# Side-chain swaps in a minibinder against shikimate kinase

The target was a gammaproteobacterial shikimate kinase: MDYTGNVFLVGPMGVGKTTIGRALAEQMQLEFFDSDKEIEASTGANIPWIFDVEGEQGFRERELRMIDTLSKRKQTVLATGGGAILAKKTRKRLKKRGLVVYLRASIKQQVERTSRDKNRPLLRTENPEETIKELMAQREPLYLEVADIIVDTNRKNPRSVSAEIMRQIRKLRAGEAGAEGMGSDEV

The starting design was a helical minibinder of 69 residues: MTLQEIIEKYRQKYIAAKNEEESEKVKKEFLIAFYNYTKENGIEVSPQFLFEFVEIFLIQFKKEKEKLQ

Backbone model:
Amino acid sequence: MDYTGNVFLVGPMGVGKTTIGRALAEQMQLEFFDSDKEIEASTGANIPWIFDVEGEQGFRERELRMIDTLSKRKQTVLATGGGAILAKKTRKRLKKRGLVVYLRASIKQQVERTSRDKNRPLLRTENPEETIKELMAQREPLYLEVADIIVDTNRKNPRSVSAEIMRQIRKLRAGEAGAEGMGSDEV
Amino acid sequence: MTLQEIIEKYRQKYIAAKNEEESEKVKKEFLIAFYNYTKENGIEVSPQFLFEFVEIFLIQFKKEKEKLQ
Repeated sequence: MDYTGNVFLVGPMGVGKTTIGRALAEQMQLEFFDSDKEIEASTGANIPWIFDVEGEQGFRERELRMIDTLSKRKQTVLATGGGAILAKKTRKRLKKRGLVVYLRASIKQQVERTSRDKNRPLLRTENPEETIKELMAQREPLYLEVADIIVDTNRKNPRSVSAEIMRQIRKLRAGEAGAEGMGSDEV
Repeated sequence: MTLQEIIEKYRQKYIAAKNEEESEKVKKEFLIAFYNYTKENGIEVSPQFLFEFVEIFLIQFKKEKEKLQ
């Protein structure tokens, strides 16, 4: 695979963006970043006091700046937080600076994956499926807006999803080469 | 205090909020209460998860409040 640009992973919490992103970066020989982890590192792991002082706006501003910084790099795979695409500037930057891959999972799979986490008691309150549907109704149009590639993650392991992403990238690049009008041999 | 009791407490506070300033204060208090709950119960959570959890319930609280008006 000869792709030398950036690949940006978007999608809901629990879809495996970090795990899939690492596998993809290894297979493509690209550098891997996770924007949430970089935000945590830059704040010294004191995120709760950011909520107390700055609130939601403060977190989203930090997220916006971090993704701007990371997406300016070259030859990277960047996993983004589920809410990163809420910022219009982030959507424009990702579309301009690389290929955006929407990692999609059914509502049932999202519930199952978050329910199996060590934190599952937090999402097993009343009507977790309906709650996730409401969140996705707000976010999925934005994921679809930015995506160059959509890959279903249902019942697939991270390496299989990574291989599908690579196949889709190759397919897009083959389409571009064909559109250039190769004038050599025509056999 | 159980997670359900925390959620109910902040549902009532959100419905009672008279303006956006009071609503934002309720949101901040809910975030801190949820964080403290995870700490007391040995639950490791990411910053993004803390925010998304509270956001999910605030969407529901807002819908409930609008219905009462």

The site combined hydrophobic patches, around target Phe51, Met13 and Leu122, with charged side chains such as target Glu56, Arg60 and Arg139. The binder met it mainly through its second and third helices. All structures and changes in binding described here were predicted, and none was measured.

Each design was made from, and compared with, the best one so far, called the baseline. Target residues are labelled as such; all others belong to the binder.

## Tyrosine 37 to isoleucine

Tyr37, in helix 2, only grazed target Leu122. Swapping it for isoleucine left predicted binding about the same. Ile37 made no steady contact, and the ring had probably contributed little in this pose.

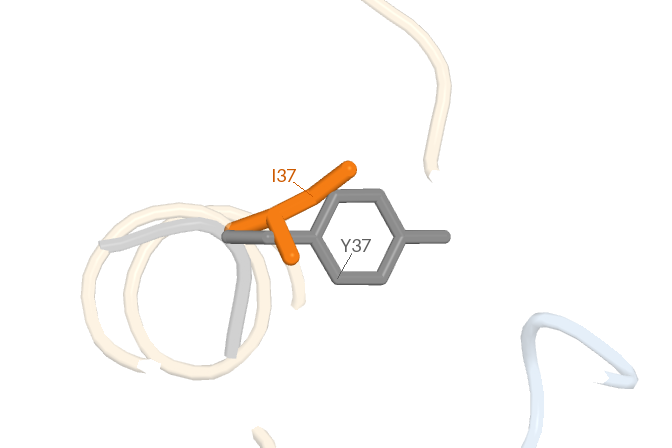
Tyrosine 37 (gray) to isoleucine (orange), with the old binder laid onto the new pose and no target residue (otherwise blue) near enough to draw. Dashes in these pictures mark polar contacts in a single prediction; some don't hold up in repeat predictions, and the text doesn't count them.

## Leucine 3 to lysine and lysine 27 to alanine

Leu3, in helix 1, rested on target Leu122, while Lys27, in helix 2, formed a salt bridge with target Glu56. The double swap was predicted to weaken binding. The design could not be placed reliably, so the loss of a hydrophobic contact or a charge pair remained only a possible explanation.

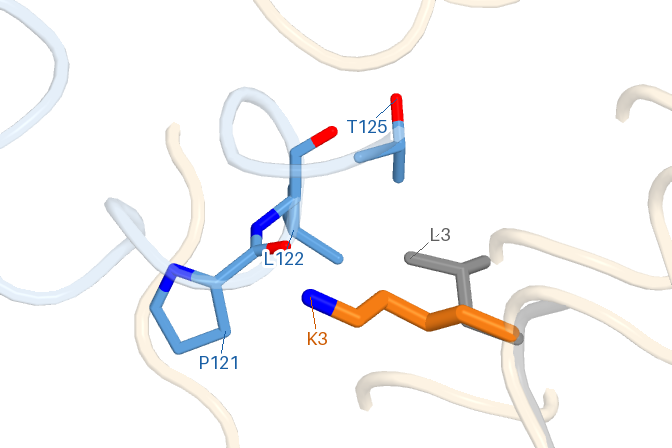
Leucine 3 to lysine, laid onto the earlier pose, with target Pro121, Leu122 and Thr125.

## Glutamine 48 to aspartate

Gln48, near the start of helix 3, lay against target Phe59. With aspartate there, the design was neither a better nor a poorer predicted binder. Its pose was too uncertain to show how the added charge was accommodated.

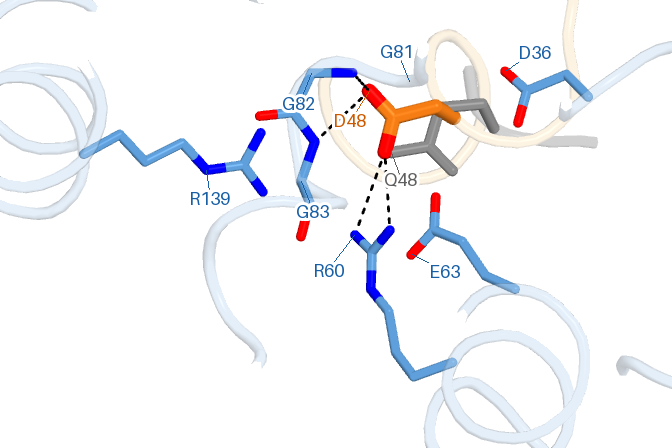
Glutamine 48 to aspartate, with target Asp36, Arg60 and Glu63.

## Threonine 38 to serine and glutamate 55 to aspartate

Thr38, in helix 2, had no steady partner, and Glu55, in helix 3, just brushed target Leu135 and Gln138. Shortening both made little difference to predicted binding. No dependable pose emerged, but conservative swaps at such marginal contacts would plausibly be tolerated.

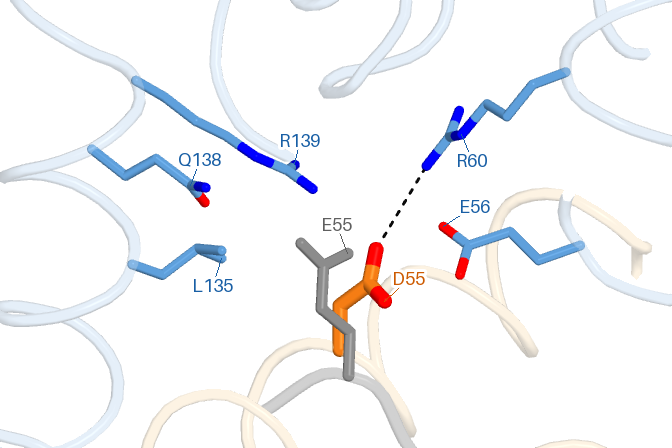
Glutamate 55 to aspartate, with target Glu56, Leu135 and Gln138.

## Glutamine 48 to serine

The baseline was still the starting design, with Gln48 against target Phe59. Serine was predicted to strengthen binding greatly, and the swap was carried forward.

Ser48 hydrogen-bonded to target Asp36, including through the backbone, and touched target Gly81. Its neighbours Ser46 and Pro47 also met target Asp36, with Ser46 adding a hydrogen bond. The small hydroxyl side chain probably let the start of the helix approach the carboxylate while supplying a donor, which aspartate could not.

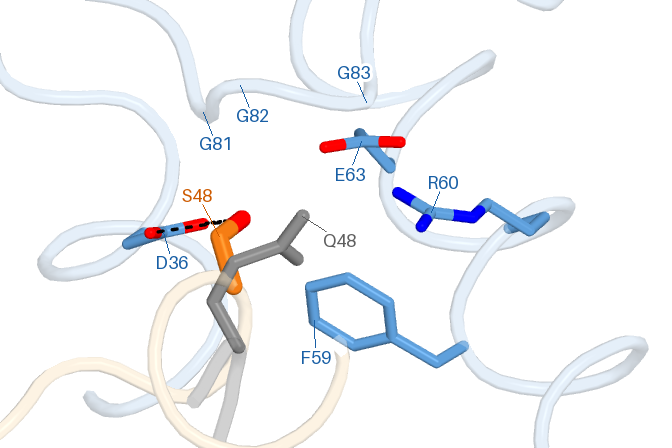
Glutamine 48 to serine, with target Asp36, Phe59 and Gly81.

## Leucine 50 to isoleucine and glutamate 52 to aspartate

In helix 3, Leu50 contacted target Phe51. Glu52 formed a salt bridge with target Arg139 and hydrogen bonds to the backbone of target Met13, Gly82 and Gly83. The modelled interface improved with the two swaps, and both entered the baseline.

Ile50 kept the same partner. Asp52 gave up the backbone bonds but stayed against target Met13 and paired with both target Arg60 and Arg139. Engaging both arginines may have helped, although neither swap was tested alone.

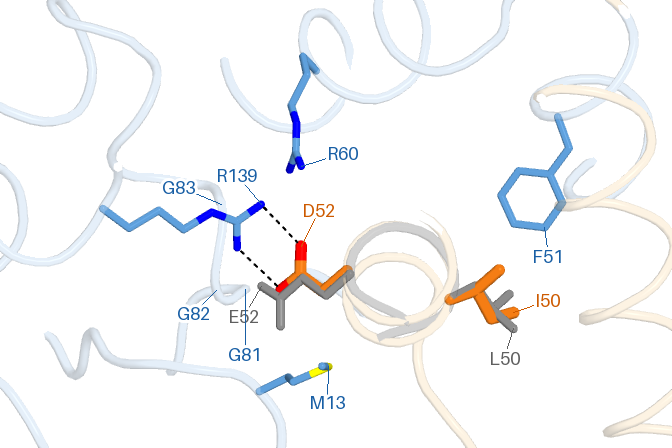
Glutamate 52 to aspartate and leucine 50 to isoleucine, with target Met13, Phe51, Arg60 and Arg139.

## Leucine 3 to arginine and phenylalanine 49 to isoleucine

Leu3 now lay against target Arg120, and Phe49, in helix 3, against target Met13 and Thr114. The resulting design was a poorer predicted binder. Arg3 hydrogen-bonded to the backbone of target Leu122, while Ile49 touched target Met13 and Arg120 but not Thr114. Isoleucine may have filled the ring's space poorly, or the new charge may have been unwelcome near target Arg120.

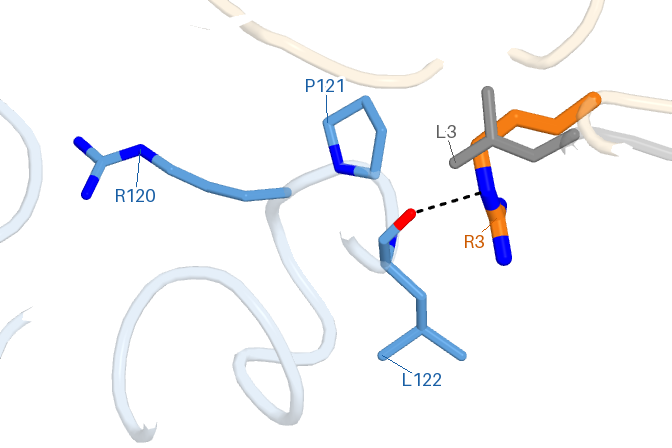
Leucine 3 to arginine, with target Arg120, Pro121 and Leu122.

## Phenylalanine 51 to glutamate and isoleucine 59 to glutamate

Along helix 3, binder Phe51 covered target Phe51, Gly55, Glu56 and Phe59, and Ile59 met target Thr131, Glu134 and Leu135. With glutamate at both positions, the design was predicted to bind far more weakly. Its placement was unresolved, but each swap put a negative charge where a hydrophobic group had adjoined an acidic target residue, probably trading packing for repulsion.

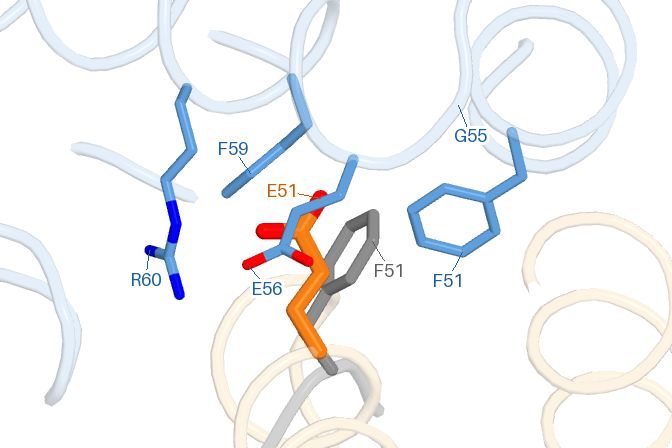
Binder phenylalanine 51 to glutamate, with target Phe51, Glu56 and Phe59.

## Lysine 28 to valine and aspartate 52 to alanine

Lys28, in helix 2, skimmed target Phe51, Asp52, Val53 and Gly55, while binder Asp52 bridged target Arg60 and Arg139. The modelled interface deteriorated sharply. Val28 remained marginal, and Ala52 still touched target Met13 but formed no salt bridge. Leaving the target arginines without that partner was the likelier cause, though the swaps were not separated.

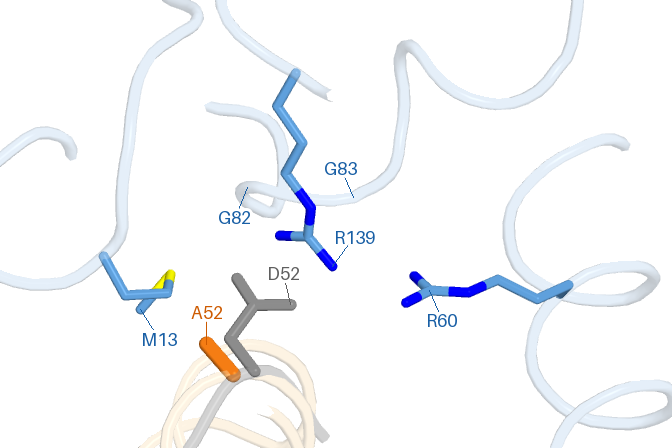
Binder aspartate 52 to alanine, with target Met13, Arg60 and Arg139.

## Serine 48 to asparagine and phenylalanine 53 to serine

Ser48 hydrogen-bonded to target Asp36 and Glu63, and Phe53, further along helix 3, lightly touched target Met13, Thr114 and Leu122. Together the swaps were predicted to weaken binding severely, and no trustworthy pose was obtained. Asparagine may have been too bulky for serine's niche, or removing the ring may have loosened the binder's own packing.

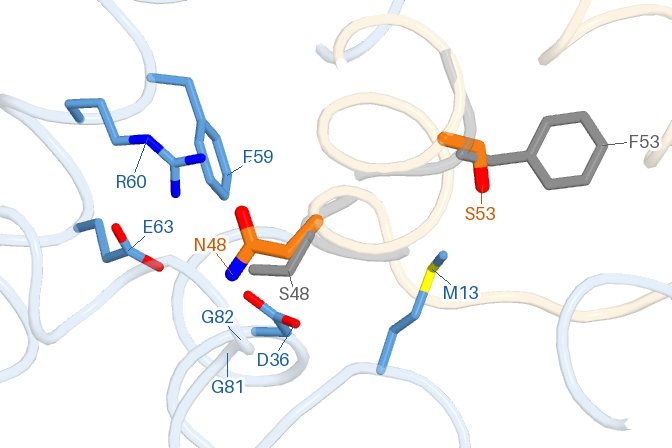
Serine 48 to asparagine and phenylalanine 53 to serine, laid onto the earlier pose, with target Met13, Asp36 and Glu63.

## Tyrosine 35 to methionine and tyrosine 37 to glutamate

In helix 2, Tyr35 sat against target Ile47, Pro48 and Phe51, and Tyr37 by now hydrogen-bonded to target Arg120. Replacing both gave a much poorer predicted binder.

Met35 kept the same partners, but Glu37 had none, and Leu31 and Ile50 lost contact with target Phe51. Since isoleucine had been tolerated at position 37, the ring at 35 may have mattered more, although that earlier test used a different baseline.

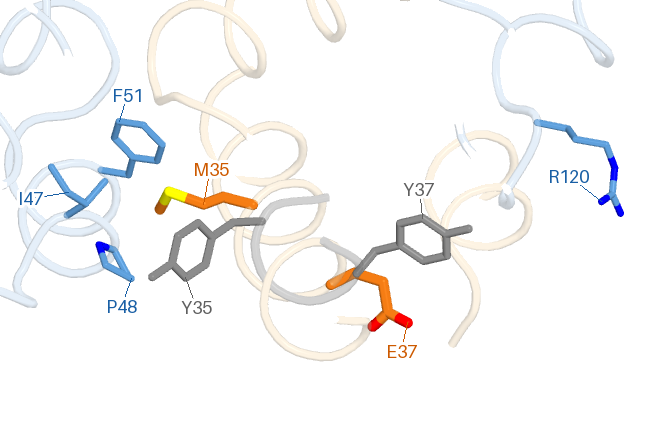
Tyrosine 35 to methionine and tyrosine 37 to glutamate, with target Ile47, Pro48, Phe51 and Arg120.

## Phenylalanine 51 to valine and glutamate 55 to isoleucine

Binder Phe51 lay across target Phe51, Gly55, Glu56 and Phe59, while Glu55 sat close to the like charge of target Glu56. This design was predicted to bind more tightly and became the baseline.

Val51 retained the ring's partners except target Gly55, and Ile55 packed against target Glu56. Relief of repulsion was a plausible contributor, though its share could not be isolated. Position 51 evidently did not require an aromatic ring.

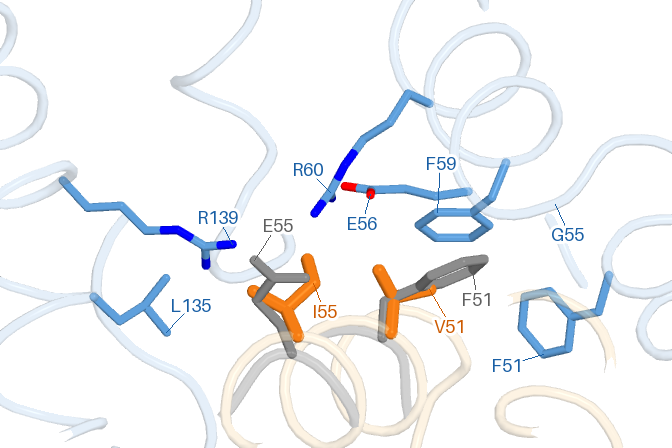
Binder phenylalanine 51 to valine and glutamate 55 to isoleucine, with target Phe51, Glu56 and Phe59.

## Isoleucine 50 to valine and glutamine 60 to alanine

Ile50 touched target Phe51, and Gln60, late in helix 3, touched target Thr131. Predicted binding was essentially unchanged by trimming both, so the baseline stood. Val50 still reached target Phe51 and Ala60 met target Thr125, suggesting some latitude in size at these positions.

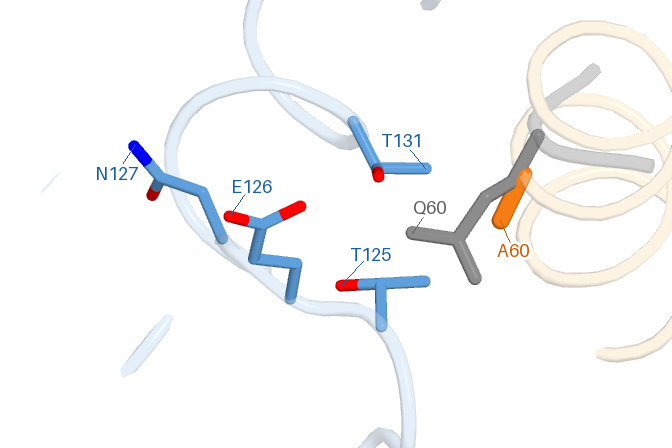
Glutamine 60 to alanine, with target Thr125 and Thr131.

## Aspartate 52 to glutamine and phenylalanine 61 to serine

Binder Asp52 paired with target Arg60 and Arg139, whereas Phe61, in helix 3, had no steady target contact. The swaps produced a far poorer predicted binder. Gln52 lay against target Met13 and Leu135 without either salt bridge. As with alanine, the missing charge was a likely reason, but Ser61 could also have destabilised the binder's fold.

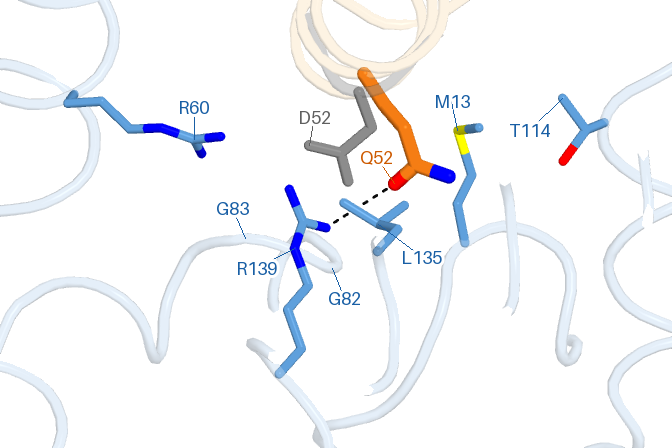
Binder aspartate 52 to glutamine, with target Met13, Arg60, Leu135 and Arg139.

## Isoleucine 32 to valine

Ile32, in helix 2, contacted target Phe51 and Asp52. Valine was predicted to strengthen binding and was retained. Val32 kept both partners, and Lys28 gained contact with target Asp52. The smaller side chain may have let the helix settle closer, although the contacts changed too little to explain the gain firmly.

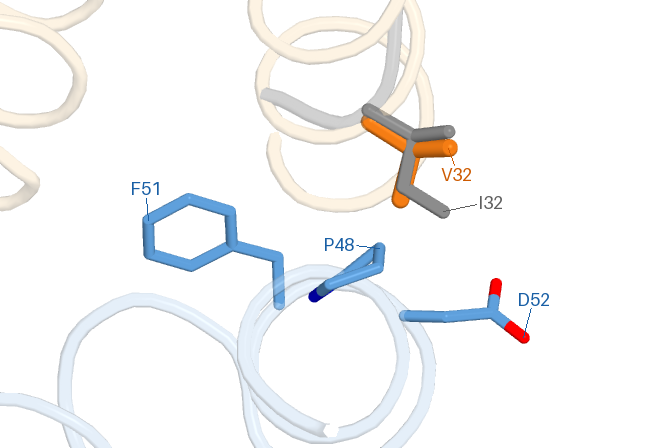
Isoleucine 32 to valine, with target Pro48, Phe51 and Asp52.

## Glutamate 24 to threonine and leucine 31 to valine

Also in helix 2, Glu24 scarcely reached target Gly55, while Leu31 rested on target Phe51 and Gly55. With both replaced, the modelled interface deteriorated. Thr24 had no steady partner, Val31 kept only target Phe51, and Lys27 no longer packed against target Glu56. Leucine's longer reach may have been useful here, though an effect of Thr24 could not be excluded.

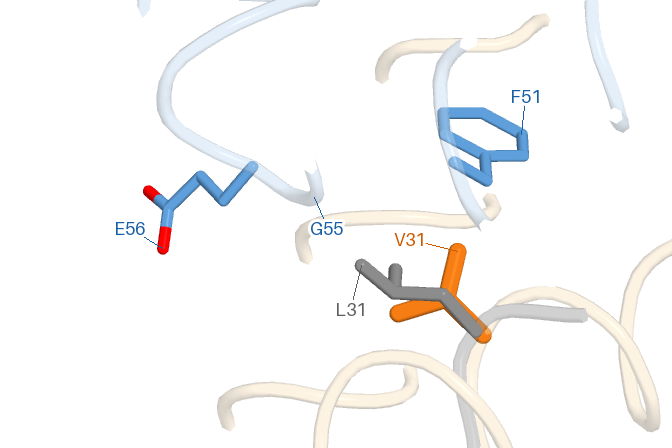
Leucine 31 to valine, with target Phe51, Gly55 and Glu56.

## Aspartate 52 to glutamate and isoleucine 59 to asparagine

Binder Asp52 engaged target Met13, Arg60 and Arg139, and Ile59 lay on target Thr131. The design was predicted to bind more weakly. Glu52 preserved those contacts, including both salt bridges, whereas Asn59 only grazed target Leu135. Lost hydrophobic packing at position 59 was therefore a reasonable explanation, but the longer acid may also have fitted less well.

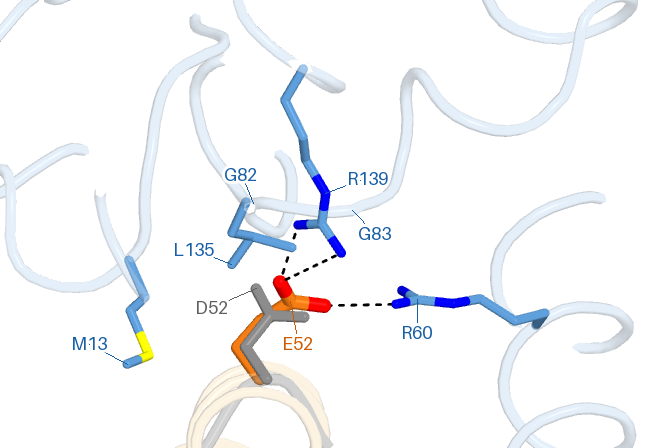
Binder aspartate 52 to glutamate, with target Met13, Arg60 and Arg139.

## Isoleucine 43 to phenylalanine and lysine 63 to arginine

Ile43, in the loop before helix 3, touched target Asp117 and Leu122, and Lys63, late in that helix, paired with target Glu134. The modelled interface held level, and neither swap was kept. Phe43 met target Arg120, Pro121 and Leu122, while Arg63 preserved the salt bridge and touched target Glu130. Each larger side chain apparently did much the same job as its predecessor.

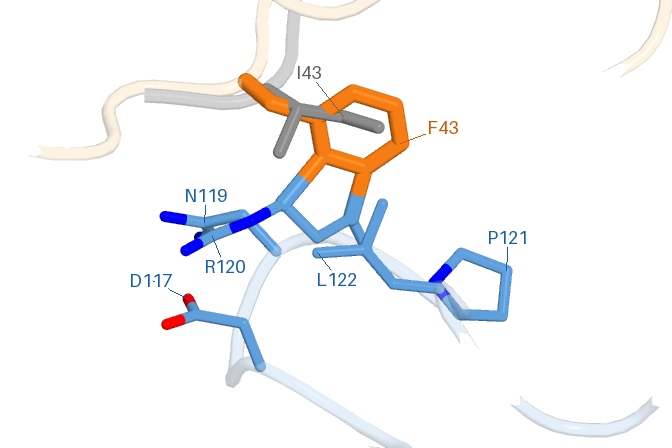
Isoleucine 43 to phenylalanine, with target Asp117, Arg120, Pro121 and Leu122.

## The best design and what the target favored

The best design was the baseline established by isoleucine 32 to valine. It also carried glutamine 48 to serine, leucine 50 to isoleucine, phenylalanine 51 to valine, glutamate 52 to aspartate and glutamate 55 to isoleucine. It was predicted to bind far more tightly than the start, through a confidently modelled interface.

Its sequence was: MTLQEIIEKYRQKYIAAKNEEESEKVKKEFLVAFYNYTKENGIEVSPSFIVDFVIIFLIQFKKEKEKLQ

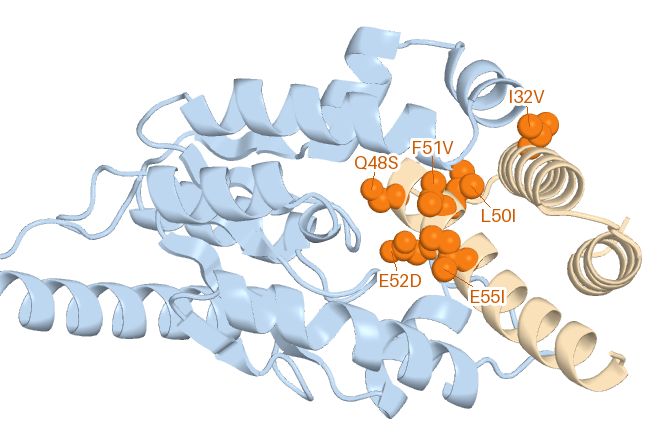
The final complex, with the target pale blue, the binder pale orange and side chains that differ from the start as orange spheres.

The predictions favored two polar anchors on helix 3: a small hydrogen-bond donor, serine, at position 48 facing target Asp36 and Glu63, and an acid at position 52, aspartate in the best design, facing target Arg60 and Arg139. Around target Phe51 they favored hydrophobic side chains of suitable size, namely Leu31, Val32, Tyr35, isoleucine or valine at 50, and Val51. The best design also placed Phe49 on target Met13, an uncharged Ile55 beside target Glu56 and Ile59 on target Thr131, and kept Leu3 and Lys27.

The predictions disfavored designs that neutralised position 52, put acids at 51 and 59, put a positive charge at 3, or gave up the rings at 35 or 49. Only the gains from Ser48 and Val32 were isolated by single swaps; the other preferences were inferred from paired swaps and were correspondingly less certain.